# Editing a helical minibinder against a Moorena substrate-binding protein

The binder covered a surface of helices, strands and loops on a transporter substrate-binding domain-containing protein from an unclassified Moorena. This surface combined hydrophobic side chains with backbone groups available for hydrogen bonding. All structures and binding effects described here were computed rather than measured, and however plausible, they remain predictions.

Target sequence: MECGPNTIRSEIDGIKFSTPFFITGTHFLVDSKQPRVFNRYESLDSLKIGVLPSSLTERFIDQTYPNAQKIVFPGDIGRSQGVKALVNSDIDAFASDGILLIGEVARQGLSSSQYTLSPYQPLTCDFYGMILPKHDPQWQRIVNSFIEGEKAKEIWGGWFTNLFPYVLLNLEYCIDK

Starting minibinder, 79 residues: ESLMSANAKVFLMLLLSKYRVIIYEFNKTKNKSRKKYLKKKAEIVVKEFKEAIKDVDEKDRPPYLKNLKEMRETVKGLN

Backbone model:
């Protein structure tokens, strides 16, 4: 099982993970007029592919497309800068987490008619959860109560409804694998 | 923006992505039976796209209507 940042993994160095929140995966954000459909098997030689540094997406790109021209966008605004670079045609695609790409398209006021995920199904399946301190059972109970509580349901309800089509896609695709 | 409209825009993004995969595969294959099947799949996605536009707030529909027109023209020309 491949994991992204804060995703659930088997035991690692005394770290405990909460119940999984959602499933997401790696996509390329592309101009909708781009004729190429990206997949695991085609070479991306000569294409400029934007990524965030030190990410599972970057590792996936390095392993799957060693000859692509990787353009790295560092810092806490790197995803924003990478999406802007795509809009300016400075890169051919920006590889990142599908949920965060959908969010960034919306945040920048971009239309999903002009910028879309490629491929349709994610290239990786990543399960998100919270990291919990192993030796603080009282804190673990507080965090889990919040996640399962009415306030968290209120927050997740809004988030979940907006992203429901993508969440369903990933549940169907990633669980069935 | 209404919640229904935001949800629909995500759905439209995914339908457009699915459509693009179908067209790519259509152009890649030489098998006539496979082409016929893919054309039917594309027609279904285009119909779903048209229906989903109805859930987008009216002020935001024009770029999706442009997508729809282009998709219908492309699918009509598939042989």
């Amino acid at each position: 099982m491949e994991c992204g940042p804060n995703t659930i993994r088997s035991e690692i160095d005394g770290i405990k993970f909460s119940t999984p929140f959602f499933i997401t995966g790696t996509h390329f954000l592309v101009d909708s007029k781009q004729p190429r459909v990206f997949n695991r098997y085609e070479s991306l030689d000569s294409l400029k592919i934007g990524v965030l540094p030190s990410s599972l997406t970057e590792r996936f790109i390095d392993q799957t497309y060693p000859n692509a021209q990787k353009i790295v966008f560092p810092g806490d605004i790197g995803r924003s800068q990478g999406v802007k670079a795509l809009v300016n045609s400075d890169i051919d695609a920006f590889a990142s987490d599908g949920i965060l790409l959908i969010g960034e398209v919306a945040r920048q006021g971009l239309s999903s008619s002009q910028y879309t995920l490629s491929p349709y199904q994610p290239l990786t399946c990543d399960f998100y959860g919270m990291i919990l301190p192993k030796h603080d059972p009282q804190w673990q109970r507080i965090v889990n109560s919040f996640i399962e509580g009415e306030k968290a349901k209120e927050i997740w309800g809004g988030w979940f409804t907006n992203l429901f089509p993508y969440v369903l896609l990933n549940l169907e695709y990633c669980i069935d694998k | 923006e209404s919640l229904m409209s935001a949800n629909a825009k995500v759905f439209l993004m995914l339908l457009l992505s699915k459509y693009r995969v179908i067209i790519y595969e259509f152009n890649k294959t030489k098998n006539k039976s496979r082409k016929k099947y893919l054309k039917k799949k594309a027609e279904i996605v285009v119909k779903e796209f048209k229906e989903a536009i109805k859930d987008v707030d009216e002020k935001d529909r024009p770029p999706y209507l442009k997508n729809l027109k282009e998709m219908r023209e492309t699918v009509k020309g598939l042989n």

The binder's first helix made most of the contacts, running from target I102 and P165, past the strand containing T116 and L117, to the loop around S32. Its third helix touched target S112 and S113. This design was the current lead at the outset, and all edits were made in the binder.

## L14A

L14A was expected to give a much weaker binder. In the first helix, L14 had rested against target Y120, P165, Y166 and L169, whereas the alanine variant could not be placed reliably. A methyl group was probably too small to fill this hydrophobic patch.

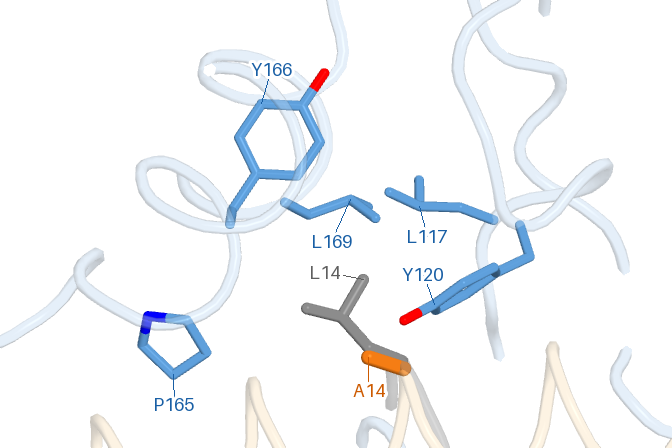
L14A is overlaid on the earlier pose, with the old side chain gray, the new one orange, and target residues including Y120, P165 and Y166 blue. In every panel, a dashed line is a polar contact in that particular model; a bond that most other predictions lack is treated as absent in the text.

## R20Y

With R20Y, the modelled interface deteriorated sharply. Farther along the first helix, R20 had hydrogen-bonded to the backbone of target S32, Q34 and R36. No dependable pose emerged with tyrosine, whose single hydroxyl presumably could not replace the several donors of a guanidinium group.

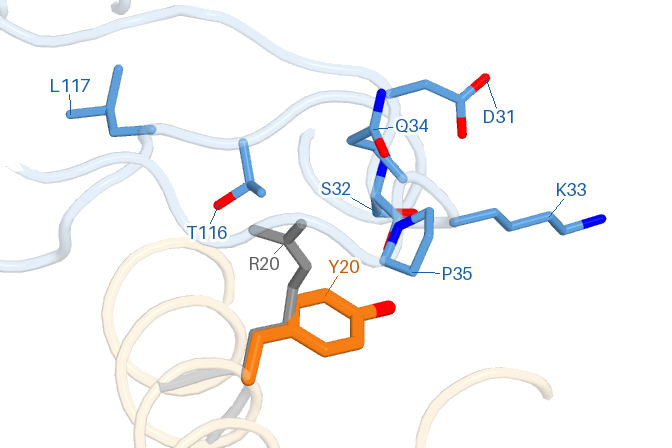
R20Y is overlaid on the earlier pose near target S32, Q34 and T116.

## M13F

M13F was computed to be strongly unfavorable. M13, in the first helix, had nestled among target I102, V105, S112, T116 and L117, with a backbone hydrogen bond to T116. The variant's placement was uncertain, suggesting that a rigid ring did not fit where flexible methionine had.

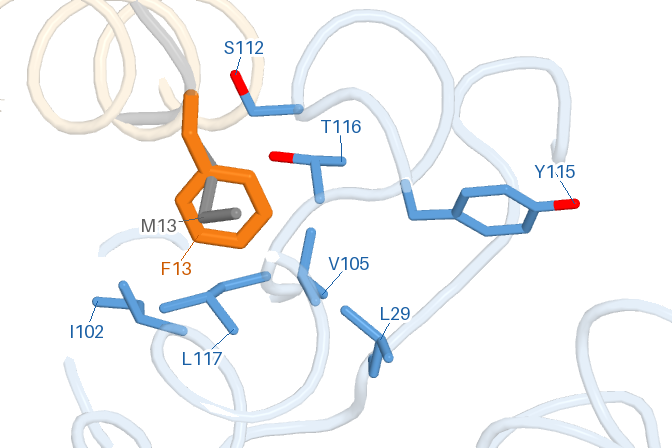
M13F is superimposed on the earlier pose among target I102, V105 and L117.

## F49Y

F49Y produced a far better predicted binder and became the current lead. Neither residue at this second-helix position made a steady target contact. Elsewhere, binder K28 gained a salt bridge to target E42, while binder N67 stopped packing against target S113. The added hydroxyl may have adjusted how the helices sat together, but the contacts did not establish a cause.

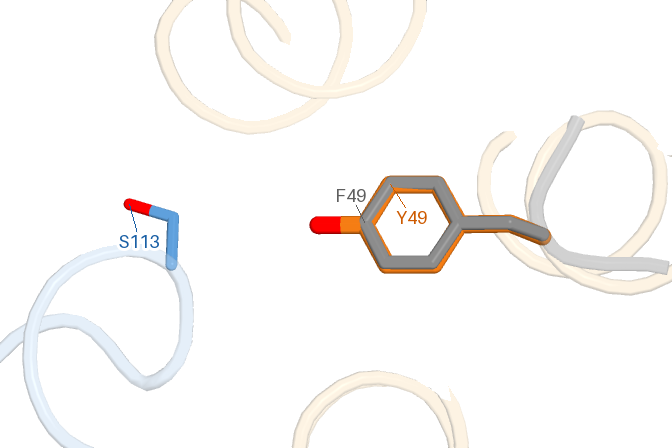
F49Y is shown with target S113.

## R20V

The modelled interaction became much weaker with R20V. In the current lead, arginine bonded to the backbone of target S32, Q34 and R36 and also lay against T116. Valine, short and without side-chain donors, probably could not bridge to that loop, and no reliable pose was found.

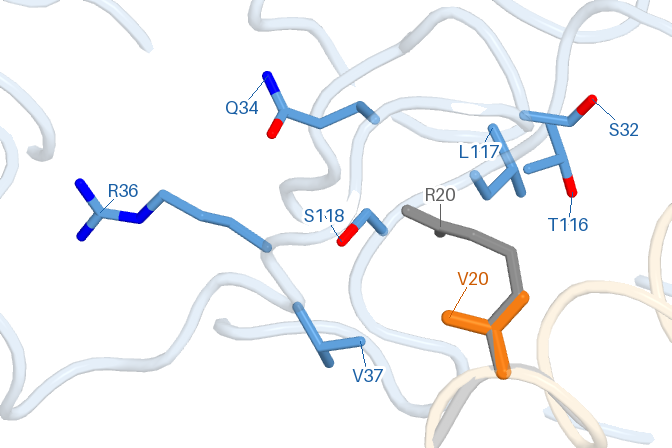
R20V is overlaid on the earlier pose near target S32, Q34 and R36.

## R20F

R20F made a far poorer predicted binder. Arginine's hydrogen bonds to the target loop gave way to an uncertain binding arrangement. Phenylalanine retained bulk without any side-chain donor, which suggested that filling the space was insufficient.

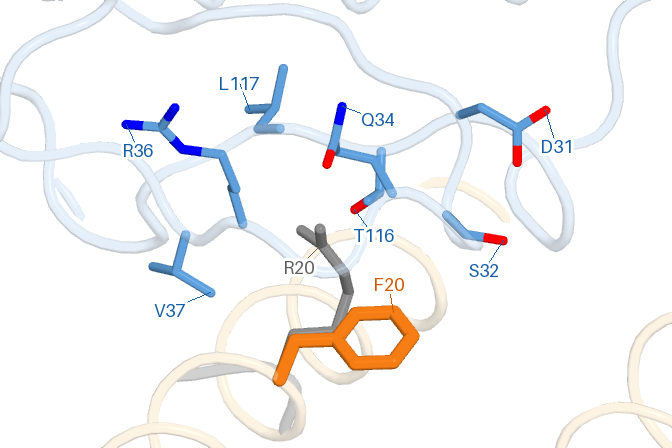
R20F is superimposed on the earlier pose beside target S32, R36 and V37.

## S17V

The modelled interface deteriorated greatly with S17V. From the first helix, S17 had hydrogen-bonded to the backbone of target L117 and Y120 and touched Y120. The variant lacked a convincing pose, plausibly because valine removed the hydroxyl and pushed a branched group toward the target's main chain.

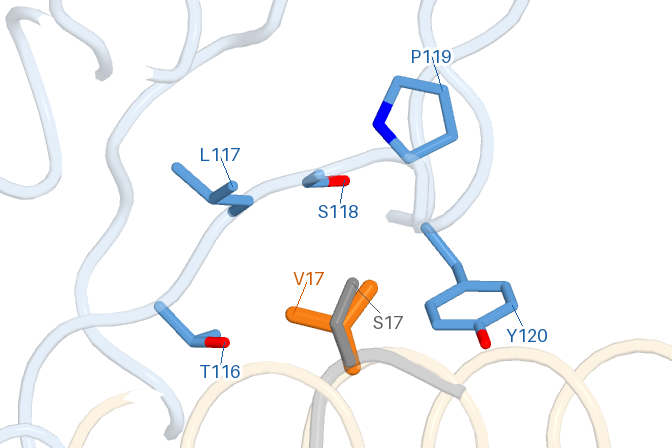
S17V is overlaid on the earlier pose beside target L117, S118 and Y120.

## R20L

R20L was computed to be highly unfavorable. The variant could not be positioned with confidence. Although leucine reaches farther than valine, it likewise offered nothing to replace arginine's bonds to target S32, Q34 and R36, which probably accounted for the loss.

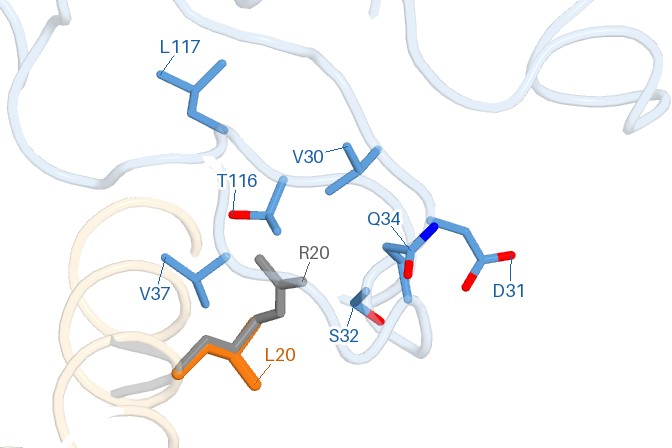
R20L is set on the earlier pose near target S32, Q34 and V37.

## R20I

With R20I, the modelled interaction got far weaker. Where arginine had tied the helix to the target loop around S32, isoleucine left the binder's position in doubt. Its branched hydrocarbon side chain was presumably a poor partner for backbone carbonyl groups, which need hydrogen-bond donors.

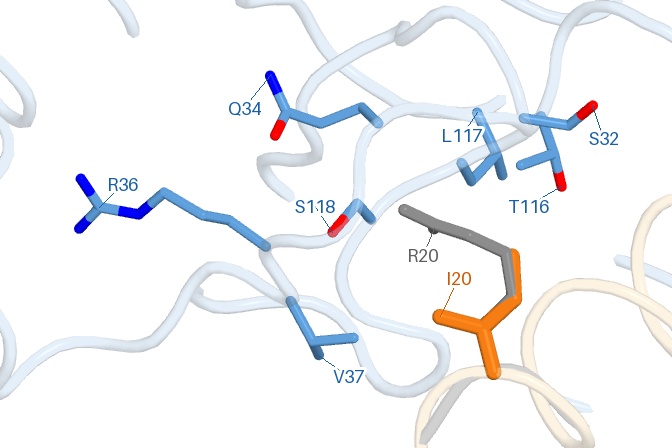
R20I is laid over the earlier pose near target S32, Q34 and R36.

## K9L

The K9L variant was expected to be a much weaker binder. K9, in the first helix, had made a backbone hydrogen bond to target S112, and with leucine the pose became unreliable. Leucine has the same backbone groups, so this contact did not explain the loss.

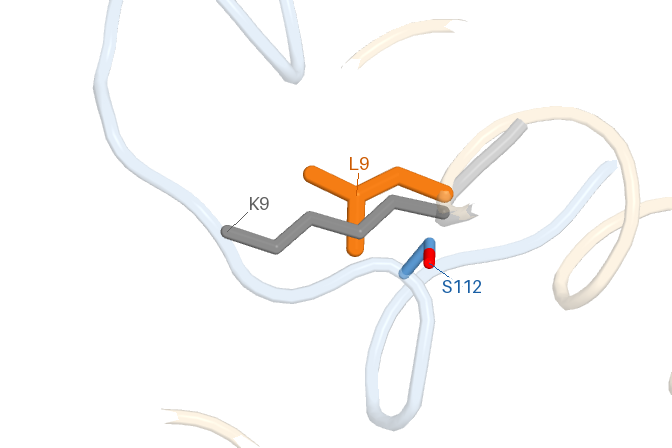
K9L is overlaid on the earlier pose beside target S112.

## F11K

With F11K, the modelled interaction got stronger, and the edit joined F49Y in the current lead. Both side chains at this first-helix position packed against target P165, and binder R20 gained a contact with target V37. Lysine's methylene groups may have preserved the proline contact while its charged tip suited the solvent better than a ring did.

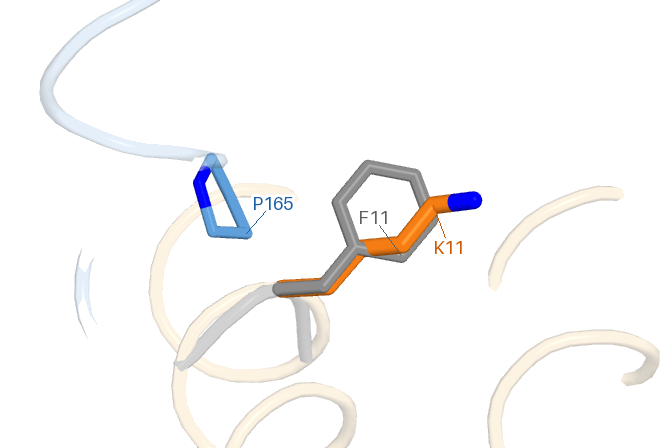
F11K is shown beside target P165.

## L16E

L16E yielded a far poorer predicted binder. L16, in the first helix, had leaned on target T116, but the glutamate variant had no well-defined placement. Partly burying a carboxylate at this contact was probably costly.

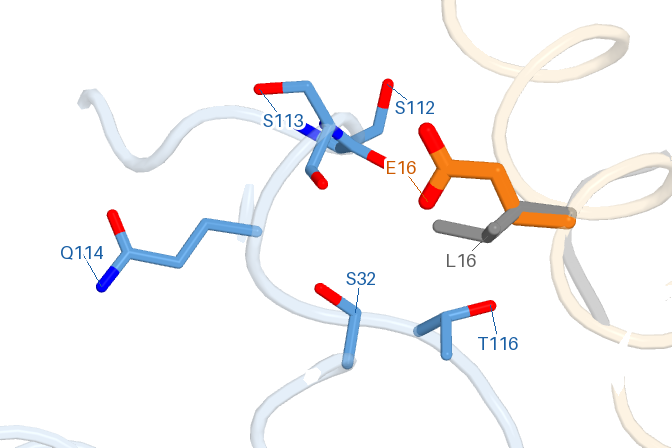
L16E is superimposed on the earlier pose near target S113 and T116.

## N31S

N31S left the modelled interaction essentially unchanged and was not carried forward. The position lay in a binder loop, where neither asparagine nor serine touched the target consistently. Exchanging one small polar residue for another there apparently mattered little.

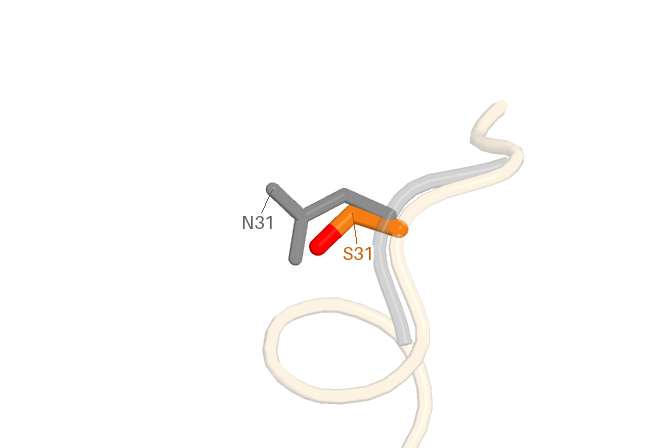
N31S is shown, with no target residue near enough to be drawn.

## R72Q

R72Q was computed to be roughly neutral, so the current lead kept its arginine. Neither residue at this third-helix position formed a lasting target contact, suggesting that the positive charge contributed little to the interface.

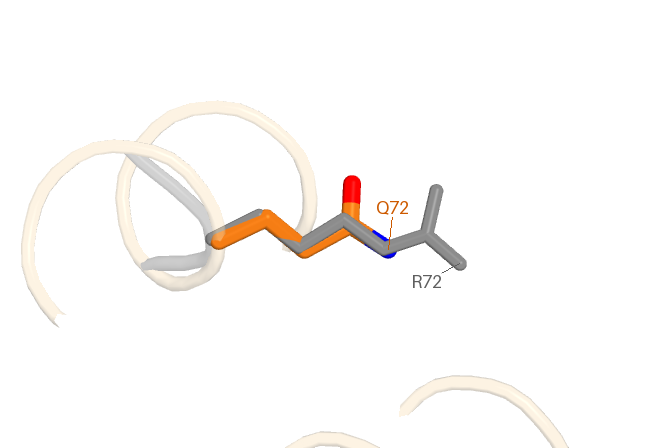
R72Q is shown with the old binder laid over the new pose and no target residue within drawing range.

## K59E

The K59E variant was expected to bind about as well as the current lead and was set aside. The edit reversed a charge in the third helix, but neither lysine nor glutamate engaged the target steadily, which probably explained the tolerance.

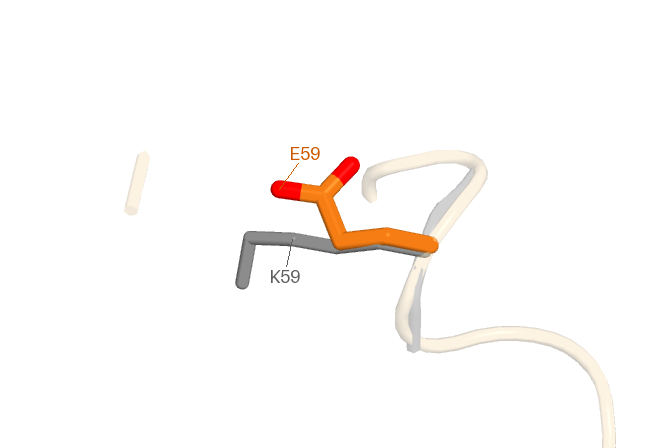
K59E appears without target residues, none being close enough to draw.

## L16H

The modelled interface deteriorated with L16H. Leucine had rested on target T116, whereas histidine only grazed S32, S113 and T116. A new contact between binder P63 and target S113 did not make up the difference. Together with the larger loss for glutamate, this suggested that the position preferred a nonpolar side chain.

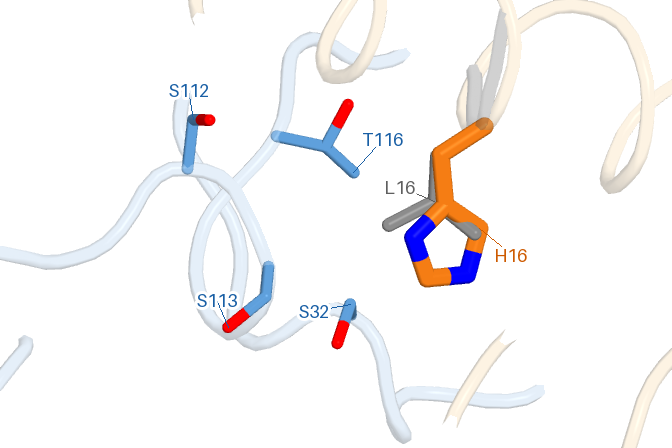
L16H is shown near target S32, S113 and T116.

## R20T

R20T gave a much poorer predicted binder. In the current lead, arginine bonded to the backbone of target S32, Q34 and R36 and lay against S32 and V37, while threonine produced no trustworthy pose. Its hydroxyl can donate a hydrogen bond, but it probably failed for the same reason as the other replacements: none combined arginine's reach with several donors.

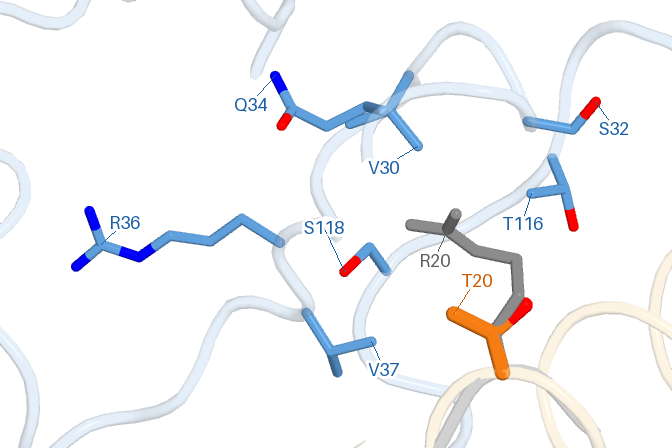
R20T is overlaid on the earlier pose near target S32, Q34, R36 and V37.

## F11K/F49Y

The best design overall was F11K/F49Y, a far better predicted binder than the start, with a confidently modelled interface.

Final sequence: ESLMSANAKVKLMLLLSKYRVIIYEFNKTKNKSRKKYLKKKAEIVVKEYKEAIKDVDEKDRPPYLKNLKEMRETVKGLN

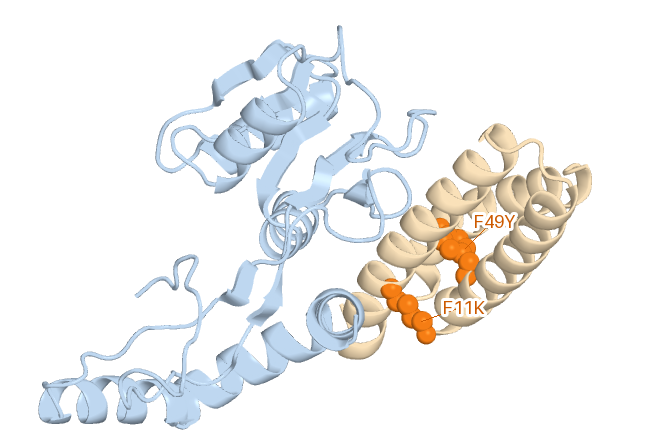
The whole final complex is shown with the target pale blue, the binder pale orange, and the F11K/F49Y side chains as orange spheres.

## What the target wants from a binder

The predictions favored a first helix that matched each part of the surface with a distinct chemistry. On the hydrophobic part, binder V10 met target I102 and P165, flexible M13 fitted against target V105 and T116, and L14 covered target P165 and Y166. Nonpolar L16 rested on target T116. Where the target offered its backbone, the preferred partners were the small hydroxyl side chain of binder S17, facing L117 and Y120, and the long, donor-rich R20, facing S32, Q34 and R36.

Around this core, binder N7 bonded to target T161, binder Y24 and K28 to target E42, and binder Y64 and N67 to target S112 and S113, although no variant tested these positions. The predictions also favored lysine at binder positions 9 and 11 and tyrosine at 49, for reasons the contacts left open.

The edits computed to be worth avoiding were shrinking L14 to alanine, placing a rigid ring at 13, putting polar or charged groups at 16, and introducing hydrophobic residues at 9 or 17. Every replacement tried for R20, whether aromatic, aliphatic or small and polar, was strongly unfavorable in the models. Away from the interface, the edits at 31, 59 and 72 made little predicted difference.